What a nanobody needs to hold the helical face of SdhE

The target is the FAD assembly factor SdhE from Bacteria, a small helical protein that helps attach the FAD cofactor to succinate dehydrogenase. The binder is a nanobody, a single antibody domain that grips with three loops, CDR1, CDR2 and CDR3. Every structure and every binding effect described here was computed, and none was measured in a laboratory.

Target sequence: MTTEAELNRLKWQCRRGMLELDLFLQNFLEGSYNKLPQKDQGLFAELLSNTDQDLYAWLTGQEEPSNEAFKRMVKLIRQQPKTIF
Starting nanobody: EVQLVESGGGLVQPGGSLRLSCTTSTSLSDIVLSGWYRQAPGKQRELVASILKDGRTEYADSMKGRFTISRDNARNTVFLEMNNLTTEDTAVYYCNALLLTPSELWYAYWGQGTQVTVSS

Predicted starting complex, target first:
């Protein structure tokens, strides 16, 4: 179970200063993160340690991560419904 | 497949103004987010401005007060108005558009870019 302190840290890490990234990451944290198994919650947190350039390229479909677990997590974030916008 | 065509670039003197246009092949009502990016020689592509379908905007800090992004749904065009230009604004300017693909994955489409050169 994610603590309040951990959730606040994740909220801070989801602020990248790019509207696309902020919308993808913040909406995923608010709407999907708590529904993930703990293993995948950890993987999302790890994904946030990557650069904005990498995250942008992955989440907008320009590139794929080489890490297979990141490929799966990126796909989950990219499958969010149109209503997150 | 969505096509974006930038226009309006060119040579301008410092202190001058330009208006860039990004015309899309699909209705702007299908585009949830559009933006302008730029890339100067030897630098990484950087955000200039973004606009959501609902009209909310964001600007990179270095652009505040000088650049304005807007949408014209009737023309299927996103504009970037650039004022008080300096030589540091010289770059290729790209527009993008974020939509859901038919496979229901979010994807950004990009234009080919338009050159802006600020030189005395």
């Amino acid at each position: 179970m994610t603590t309040e302190a951990e959730l606040n840290r994740l909220k801070w890490q989801c602020r990248r200063g790019m509207l696309e990234l902020d919308l993808f990451l913040q909406n995923f944290l608010e709407g999907s993160y708590n529904k993930l198994p703990q293993k995948d919650q950890g993987l999302f947190a790890e994904l946030l340690s990557n650069t904005d350039q990498d995250l942008y390229a992955w989440l907008t479909g320009q590139e794929e991560p080489s890490n297979e677990a990141f490929k799966r997590m990126v796909k989950l974030i990219r499958q969010q419904p149109k209503t997150i916008f | 497949e969505v096509q974006l065509v930038e226009s309006g670039g060119g040579l301008v003197q410092p202190g001058g103004s330009l208006r860039l246009s990004c015309t899309t092949s699909t209705s702007l009502s299908d585009i949830v987010l559009s933006g302008w990016y730029r890339q100067a020689p030897g630098k990484q592509r950087e955000l200039v401005a973004s606009i959501l379908k609902d009209g909310r905007t964001e600007y990179a800090d270095s652009m505040k007060g000088r650049f304005t992004i807007s949408r014209d749904n009737a023309r299927n065009t996103v504009f970037l108005e650039m004022n008080n230009l300096t030589t540091e604004d010289t770059a290729v300017y790209y527009c993008n558009a974020l939509l859901l693909t038919p496979s229901e994955l979010w994807y950004a489409y990009w234009g080919q870019g338009t050159q802006v050169t600020v030189s005395s």

Numbers run sequentially along each chain. In the starting model, CDR3 does much of the work. Its W106 lies against target F24, K82 and F85, and A108 pairs backbone to backbone with target T60. Nearby, L98 touches target F24 and F85, L100 rests on target K82, and L105 covers target R78 and Q79. L33 in CDR1 and L52 in CDR2 lean on the target helix that carries L19, E20 and L23, while V32 in CDR1 meets target F85. The site is thus a greasy strip with charged residues around it. Each step below tries a change on the template, meaning the best design so far.

1. Q: What do L98G/L100Q do in CDR3? L98 touches target F24 and F85, and L100 rests on target K82. The first mutation removes a side chain; the second swaps a greasy one for a polar one.
A: Predicted binding is much weaker, and the template stays as it was. The model settles on no clear placement, so new contacts can't be read. A likely reason is the loss of greasy surface, though the pair doesn't show which mutation matters more.

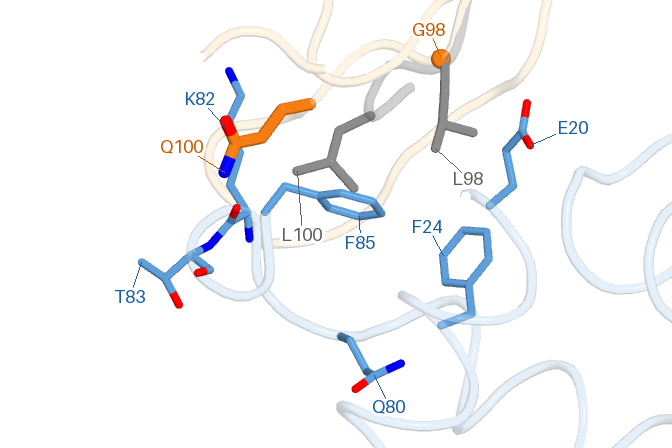
L98G/L100Q near target E20, F24, Q80, K82, T83 and F85, with the old side chains in gray, the new ones in orange and the target's residues in blue. Each close-up shows one of several predicted models, with close polar atoms joined by dashes; the description keeps to bonds found in a majority of the models.

2. Q: Can a polar side chain replace the leucine near the end of CDR3? L105N changes a residue that covers target R78 and Q79.
A: The mutation is predicted to be harmful, and it is not kept. The new residue has no reliably modelled contacts. Asparagine is shorter and more polar than leucine, so it probably covers the long side chains of R78 and Q79 less well.

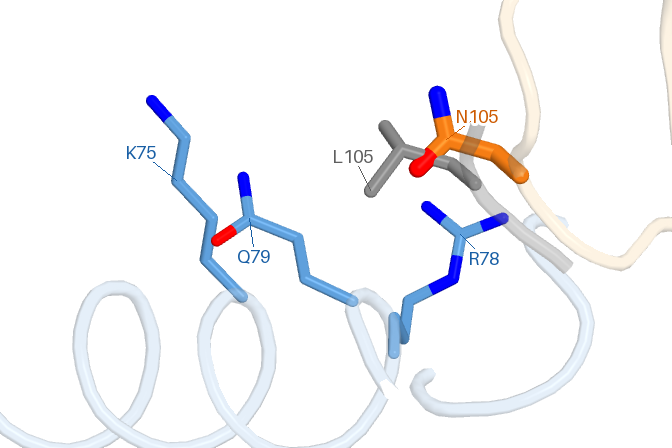
L105N near target K75, R78 and Q79.

3. Q: How does the template respond to E58K/Y107Q? E58, in CDR2, rests on target L19 and sits close to target D22, which has the same negative charge. Y107, in CDR3, lies against target G61.
A: Predicted affinity is much lower, so both mutations are dropped. Lysine should ease the repulsion from D22, yet no dependable pose emerges to show whether it does. The contacts leave the result unexplained, and the two changes can't be separated here.

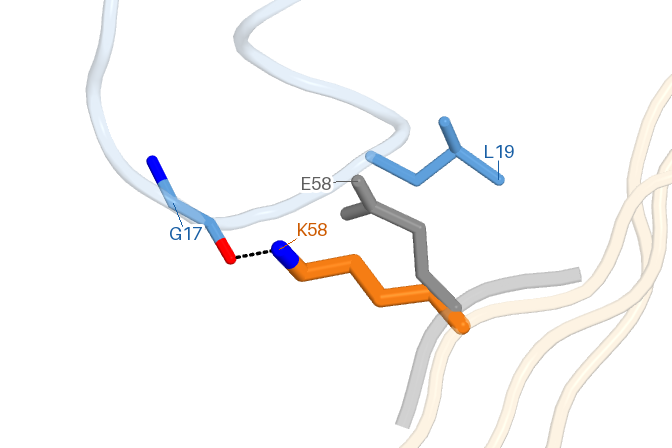
E58K near target G17 and L19.

4. Q: What does one extra carbon do in CDR1? V32L enlarges a side chain that touches target F85.
A: The modelled interaction gets stronger, and V32L joins the template. L32 still meets target F85 and now reaches target L23 as well. Elsewhere, D30 forms a salt bridge with target K82, and E58 hydrogen-bonds to the backbone of target L19. The longer greasy side chain probably fills more of the space between L23 and F85.

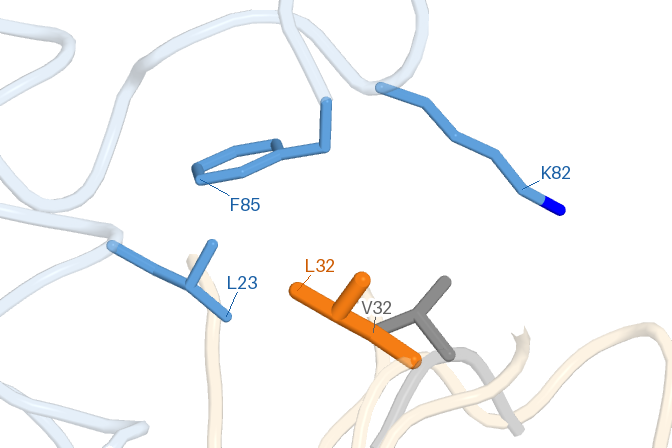
V32L near target L23, K82 and F85.

5. Q: Would an aromatic ring suit the middle of CDR2? L52F changes a leucine that sits against target L19 and L23.
A: It is computed to be strongly unfavorable, and the template is unchanged. F52 touches the same two leucines, but D30 loses its salt bridge with target K82 and L32 loses target L23. N96 gains a hydrogen bond to target E20, which evidently doesn't compensate. The ring may simply be too bulky here.

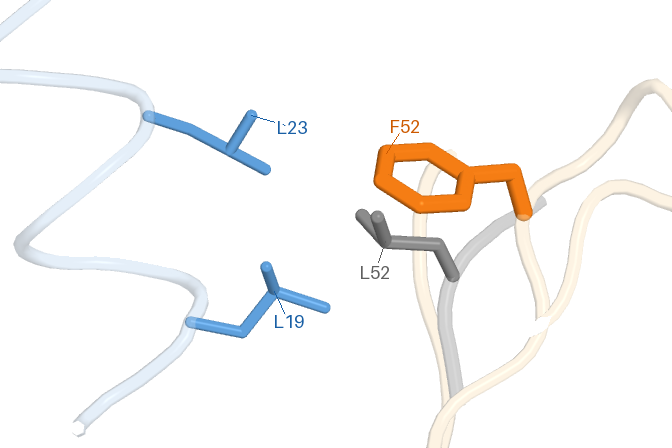
L52F near target L19 and L23.

6. Q: What happens when E58K is tried alone, with L32 in place? E58 now touches target M18 and L19, and its side chain hydrogen-bonds to the backbone of L19.
A: Predicted binding is about the same, and the template keeps E58. K58 still rests on target L19 but loses M18 and the hydrogen bond, while L100 no longer touches target K82. Easing the like charge near target D22 may offset some of that loss.

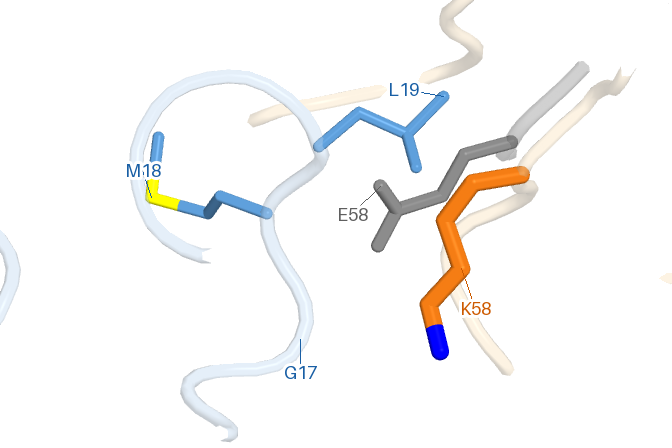
E58K near target G17, M18 and L19.

7. Q: Can CDR3 carry a positive charge beside a lysine? L100R replaces a leucine that rests on target K82.
A: Predicted affinity is much lower, and the leucine stays. R100 hydrogen-bonds to the backbone of target Q79 and P81, but it no longer lies against K82. W106 also loses K82, and so does the D30 salt bridge. Repulsion between arginine and lysine is a plausible cause.

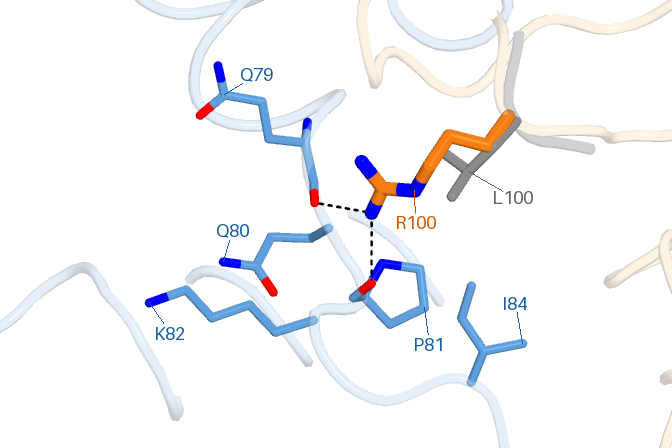
L100R near target Q79, Q80, P81, K82 and I84.

8. Q: How do two tyrosines fare, one in CDR1 and one in CDR2? In L33Y/E58Y, L33 starts out against target L19 and E20, while E58 touches target M18 and L19 and hydrogen-bonds to the backbone of L19.
A: The pair is predicted to be very harmful and goes no further. The pose is too uncertain to assign contacts to either tyrosine. Added bulk at the L19 surface may be the trouble, but this step can't say which tyrosine is to blame.

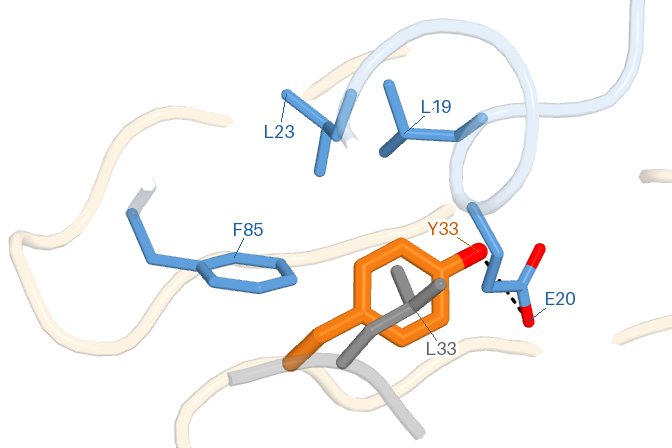
L33Y near target L19, E20, L23 and F85.

9. Q: Does the shape of a greasy side chain matter at position 100? L100I keeps the size and character of the leucine on target K82 but moves its branch point.
A: Predicted binding is weaker, and L100 stays. I100 still touches target K82, and Y37 in the framework even gains target Y56. The contact list doesn't explain the drop; the different branching may fit less comfortably.

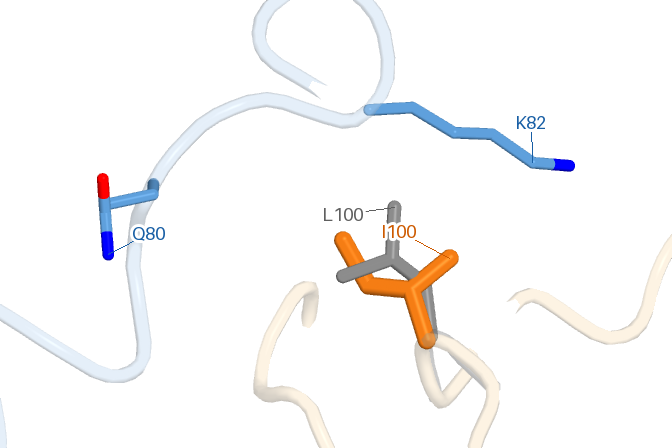
L100I near target Q80 and K82.

10. Q: Would the largest aromatic side chain make better use of the groove at position 98? L98W changes a CDR3 leucine that now touches target F24 and T60.
A: The modelled interaction gets much weaker, and the template is kept. W98 touches more of the target, adding E20, Y56 and L59 to F24 and T60, yet W110 loses its hydrogen bond to target Q62. The bulky ring system may be crowding its surroundings, so more contact is not always better binding.

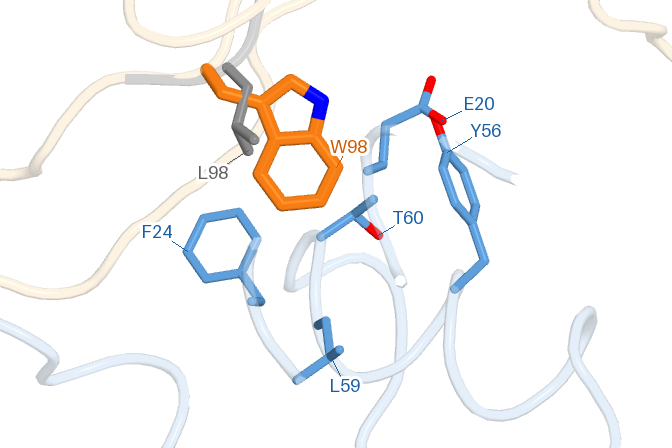
L98W near target E20, F24, Y56, L59 and T60.

11. Q: What about a negative charge facing the lysine? L100E puts an acid where leucine rests on target K82.
A: It is computed to be strongly unfavorable, and it is discarded. On charge alone, glutamate should attract K82, but the model finds no trustworthy pose. Losing the greasy contact may cost more than the attraction could return.

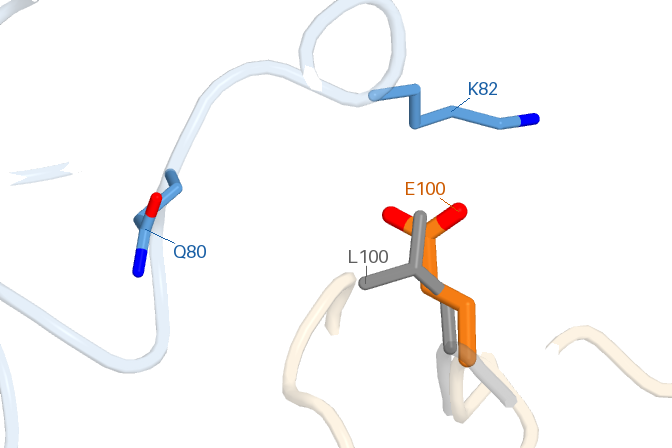
L100E near target Q80 and K82.

12. Q: What do E58Y/L100V do together? E58 touches target M18 and L19 and hydrogen-bonds to the backbone of L19; L100 rests on target K82.
A: Predicted affinity is lower, and neither mutation is carried forward. Y58 keeps target L19 and V100 keeps K82. Away from these positions, the D30 salt bridge with K82 and the contact between L32 and target L23 both vanish, despite a new hydrogen bond from N96 to target E20. Those losses may account for the drop, but it can't be assigned to one mutation.

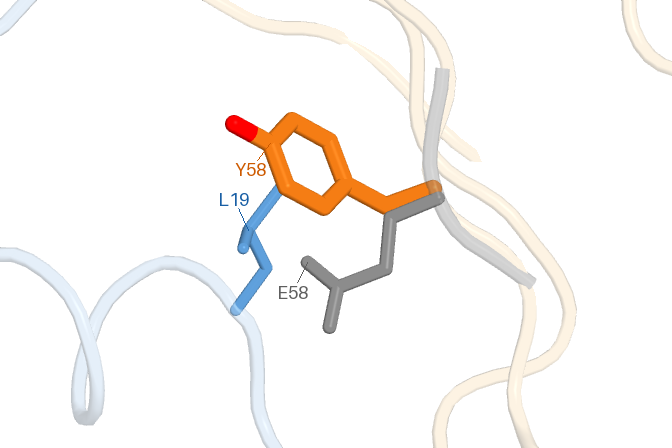
E58Y near target L19.

13. Q: Does arginine at position 100 behave differently with a partner? S34N/L100R changes a CDR1 residue with no steady target contact, along with the leucine on target K82.
A: Predicted binding is stronger, and both mutations enter the template. N34 still has no steady target contact. R100 hydrogen-bonds to the backbone of target Q79 and Q80 and this time stays against K82, while W106 gains target R78. The D30 salt bridge and the L32 contact with target L23 are lost. L100R alone was much weaker on this same template, so S34N appears to change how arginine is tolerated, perhaps indirectly; its effect alone is unknown.

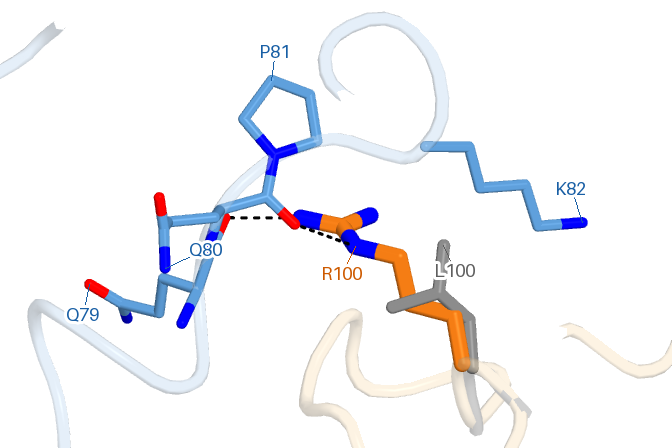
L100R near target Q79, Q80, P81 and K82.

14. Q: Could a lysine in CDR1 pair with an acid on the target? L33K changes a leucine that touches target L19 and E20.
A: The mutation is predicted to be very harmful, and L33 remains. Opposite charges could in principle attract K33 to E20, but no clear pose supports this. Lysine's charge is probably a poor match for the greasy surface of L19.

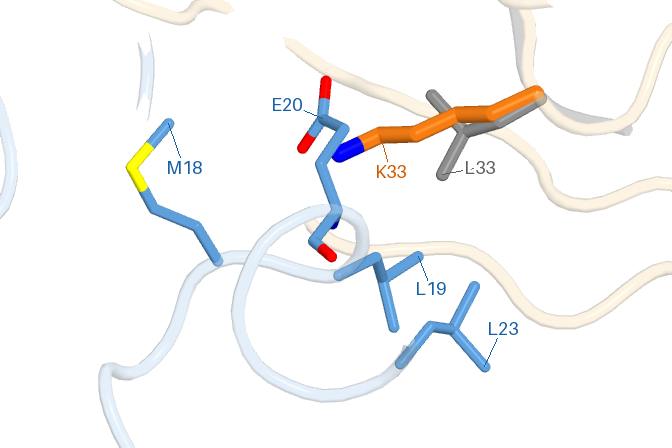
L33K near target M18, L19, E20 and L23.

15. Q: Is a ring with a hydroxyl group any easier to place in CDR2? L52Y again changes the leucine against target L19 and L23.
A: Predicted binding is much weaker, so the leucine is retained. The contacts of Y52 can't be read with confidence. As with phenylalanine at this position, the ring is probably too large.

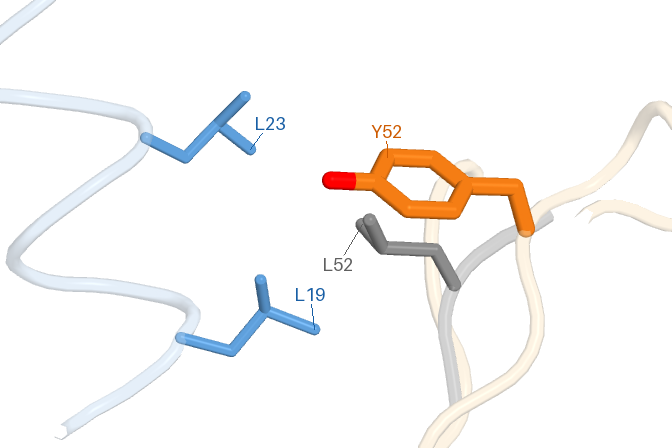
L52Y near target L19 and L23.

16. Q: What if a CDR3 side chain with no steady target contact is removed? L99G leaves only glycine between L98 and R100.
A: Predicted affinity is higher, and L99G becomes part of the template. G99 makes no steady contact either, but D30 regains its salt bridge with target K82 and L32 regains target L23. In exchange, Y37 loses a hydrogen bond to target E20, E58 loses target M18, and R100 loses the backbone of Q79. Glycine's small size and flexibility may let the loop settle better.

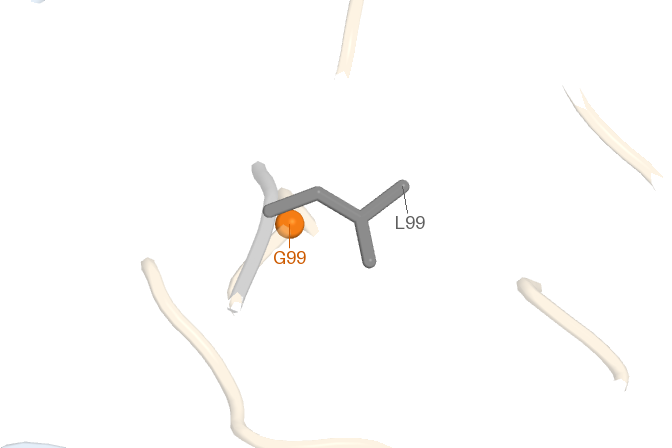
L99G in CDR3, where no target residue is close enough to be drawn.

17. Q: Does a new negative charge at the edge of CDR2 matter? T57E changes a residue that only grazes target L19.
A: It is predicted to be harmless, with binding about the same, and the template keeps T57. E57 grazes L19 just as the threonine does. A side chain this far out probably has little to act on.

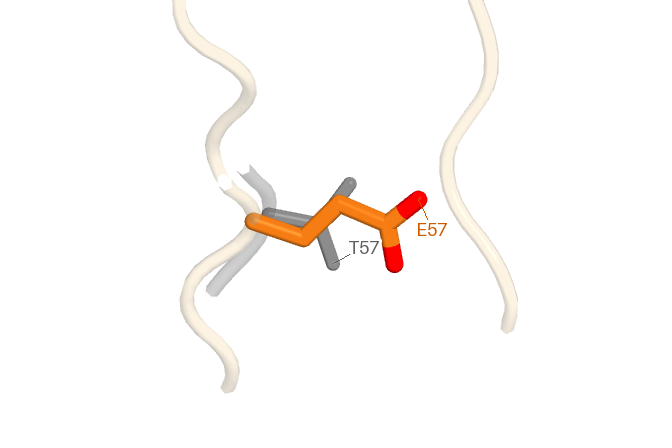
T57E in CDR2, where no target residue is close enough to be drawn.

18. Q: How does the interface take E58D/Y107Q? E58 now rests on target L19 alone, and Y107 lies against target G61.
A: Predicted binding is essentially unchanged, and neither mutation is adopted. D58 keeps target L19. Q107 stays against G61 and adds hydrogen bonds to target R78 and to the backbone of T60 and G61, while A108 loses its side contact with T60. The polar gains and that loss may roughly cancel.

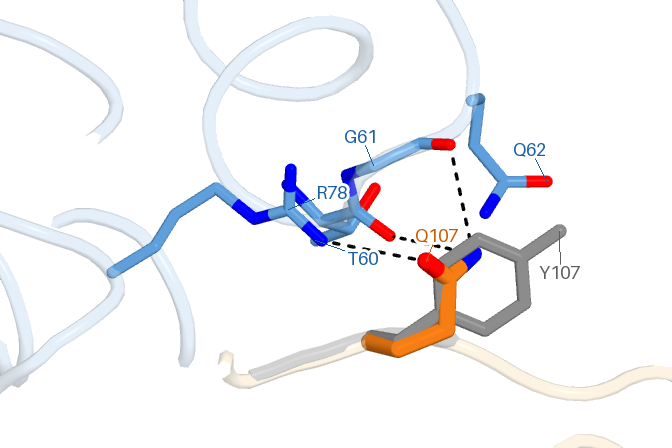
Y107Q near target T60, G61, Q62 and R78.

19. Q: Is leucine's shape important at position 32? L32I changes the CDR1 residue that touches target L23 and F85.
A: The modelled interaction gets weaker, and L32 stays. I32 keeps target F85 but loses L23, while Y37 gains a hydrogen bond to target E20. Valine also missed L23 here, so leucine's longer reach is the likely advantage.

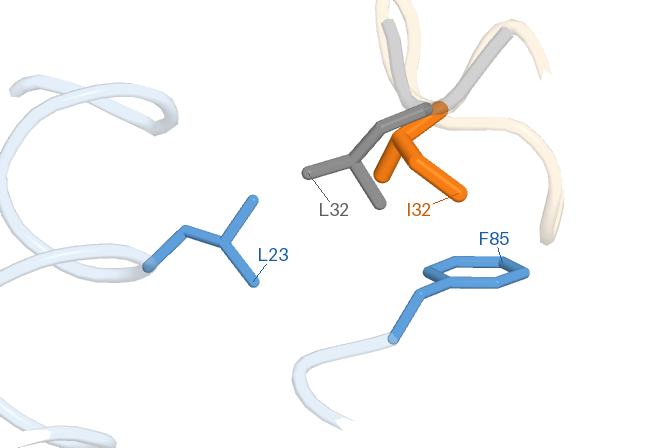
L32I near target L23 and F85.

The best design overall is therefore the template from step 16, which carries V32L, S34N, L99G and L100R. Its predicted binding is far stronger than that of the starting nanobody.

Final nanobody: EVQLVESGGGLVQPGGSLRLSCTTSTSLSDILLNGWYRQAPGKQRELVASILKDGRTEYADSMKGRFTISRDNARNTVFLEMNNLTTEDTAVYYCNALGRTPSELWYAYWGQGTQVTVSS

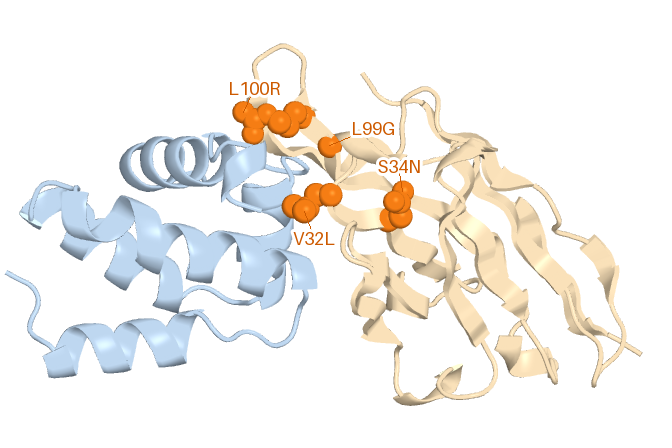
The whole final complex, with the target in pale blue, the nanobody in pale orange and the side chains that differ from the start as orange spheres.

What this target wants from a binder

The predictions favor leucines of the right size against the greasy strip. At position 32, leucine reaches target L23 and F85, while valine and isoleucine reach only F85. At position 52, leucine suits target L19 and L23, and both aromatic rings tried there are predicted to be much worse. Position 33 also favors leucine: lysine is clearly disfavored, and tyrosine failed only alongside another change. At position 98, leucine beats tryptophan; glycine failed too, though with a second mutation. L105 should stay greasy to cover target R78 and Q79.

Position 100 depends on its surroundings. Arginine is predicted to help beside N34 but to hurt without it, so the two are best treated as a pair. Isoleucine and glutamate did worse than leucine, and the valine and glutamine trials, each paired with another change, also lost ground. Glycine at 99 is favored even though it makes no steady contact with the target.

Positions 57 and 58 are more forgiving. Glutamate at 57 changes little, as does lysine at 58 when tried alone. Glutamine at 107 was neutral beside D58, but lost badly beside K58 in the starting design. W106 and A108 hold central contacts in the final model, but neither was varied, so keeping them is the cautious choice.

Avoid oversized rings at 52 and 98, and avoid charge at 33. Above all, don't judge a mutation by its new contacts alone: on this target, several that gained contacts were still predicted to bind less well.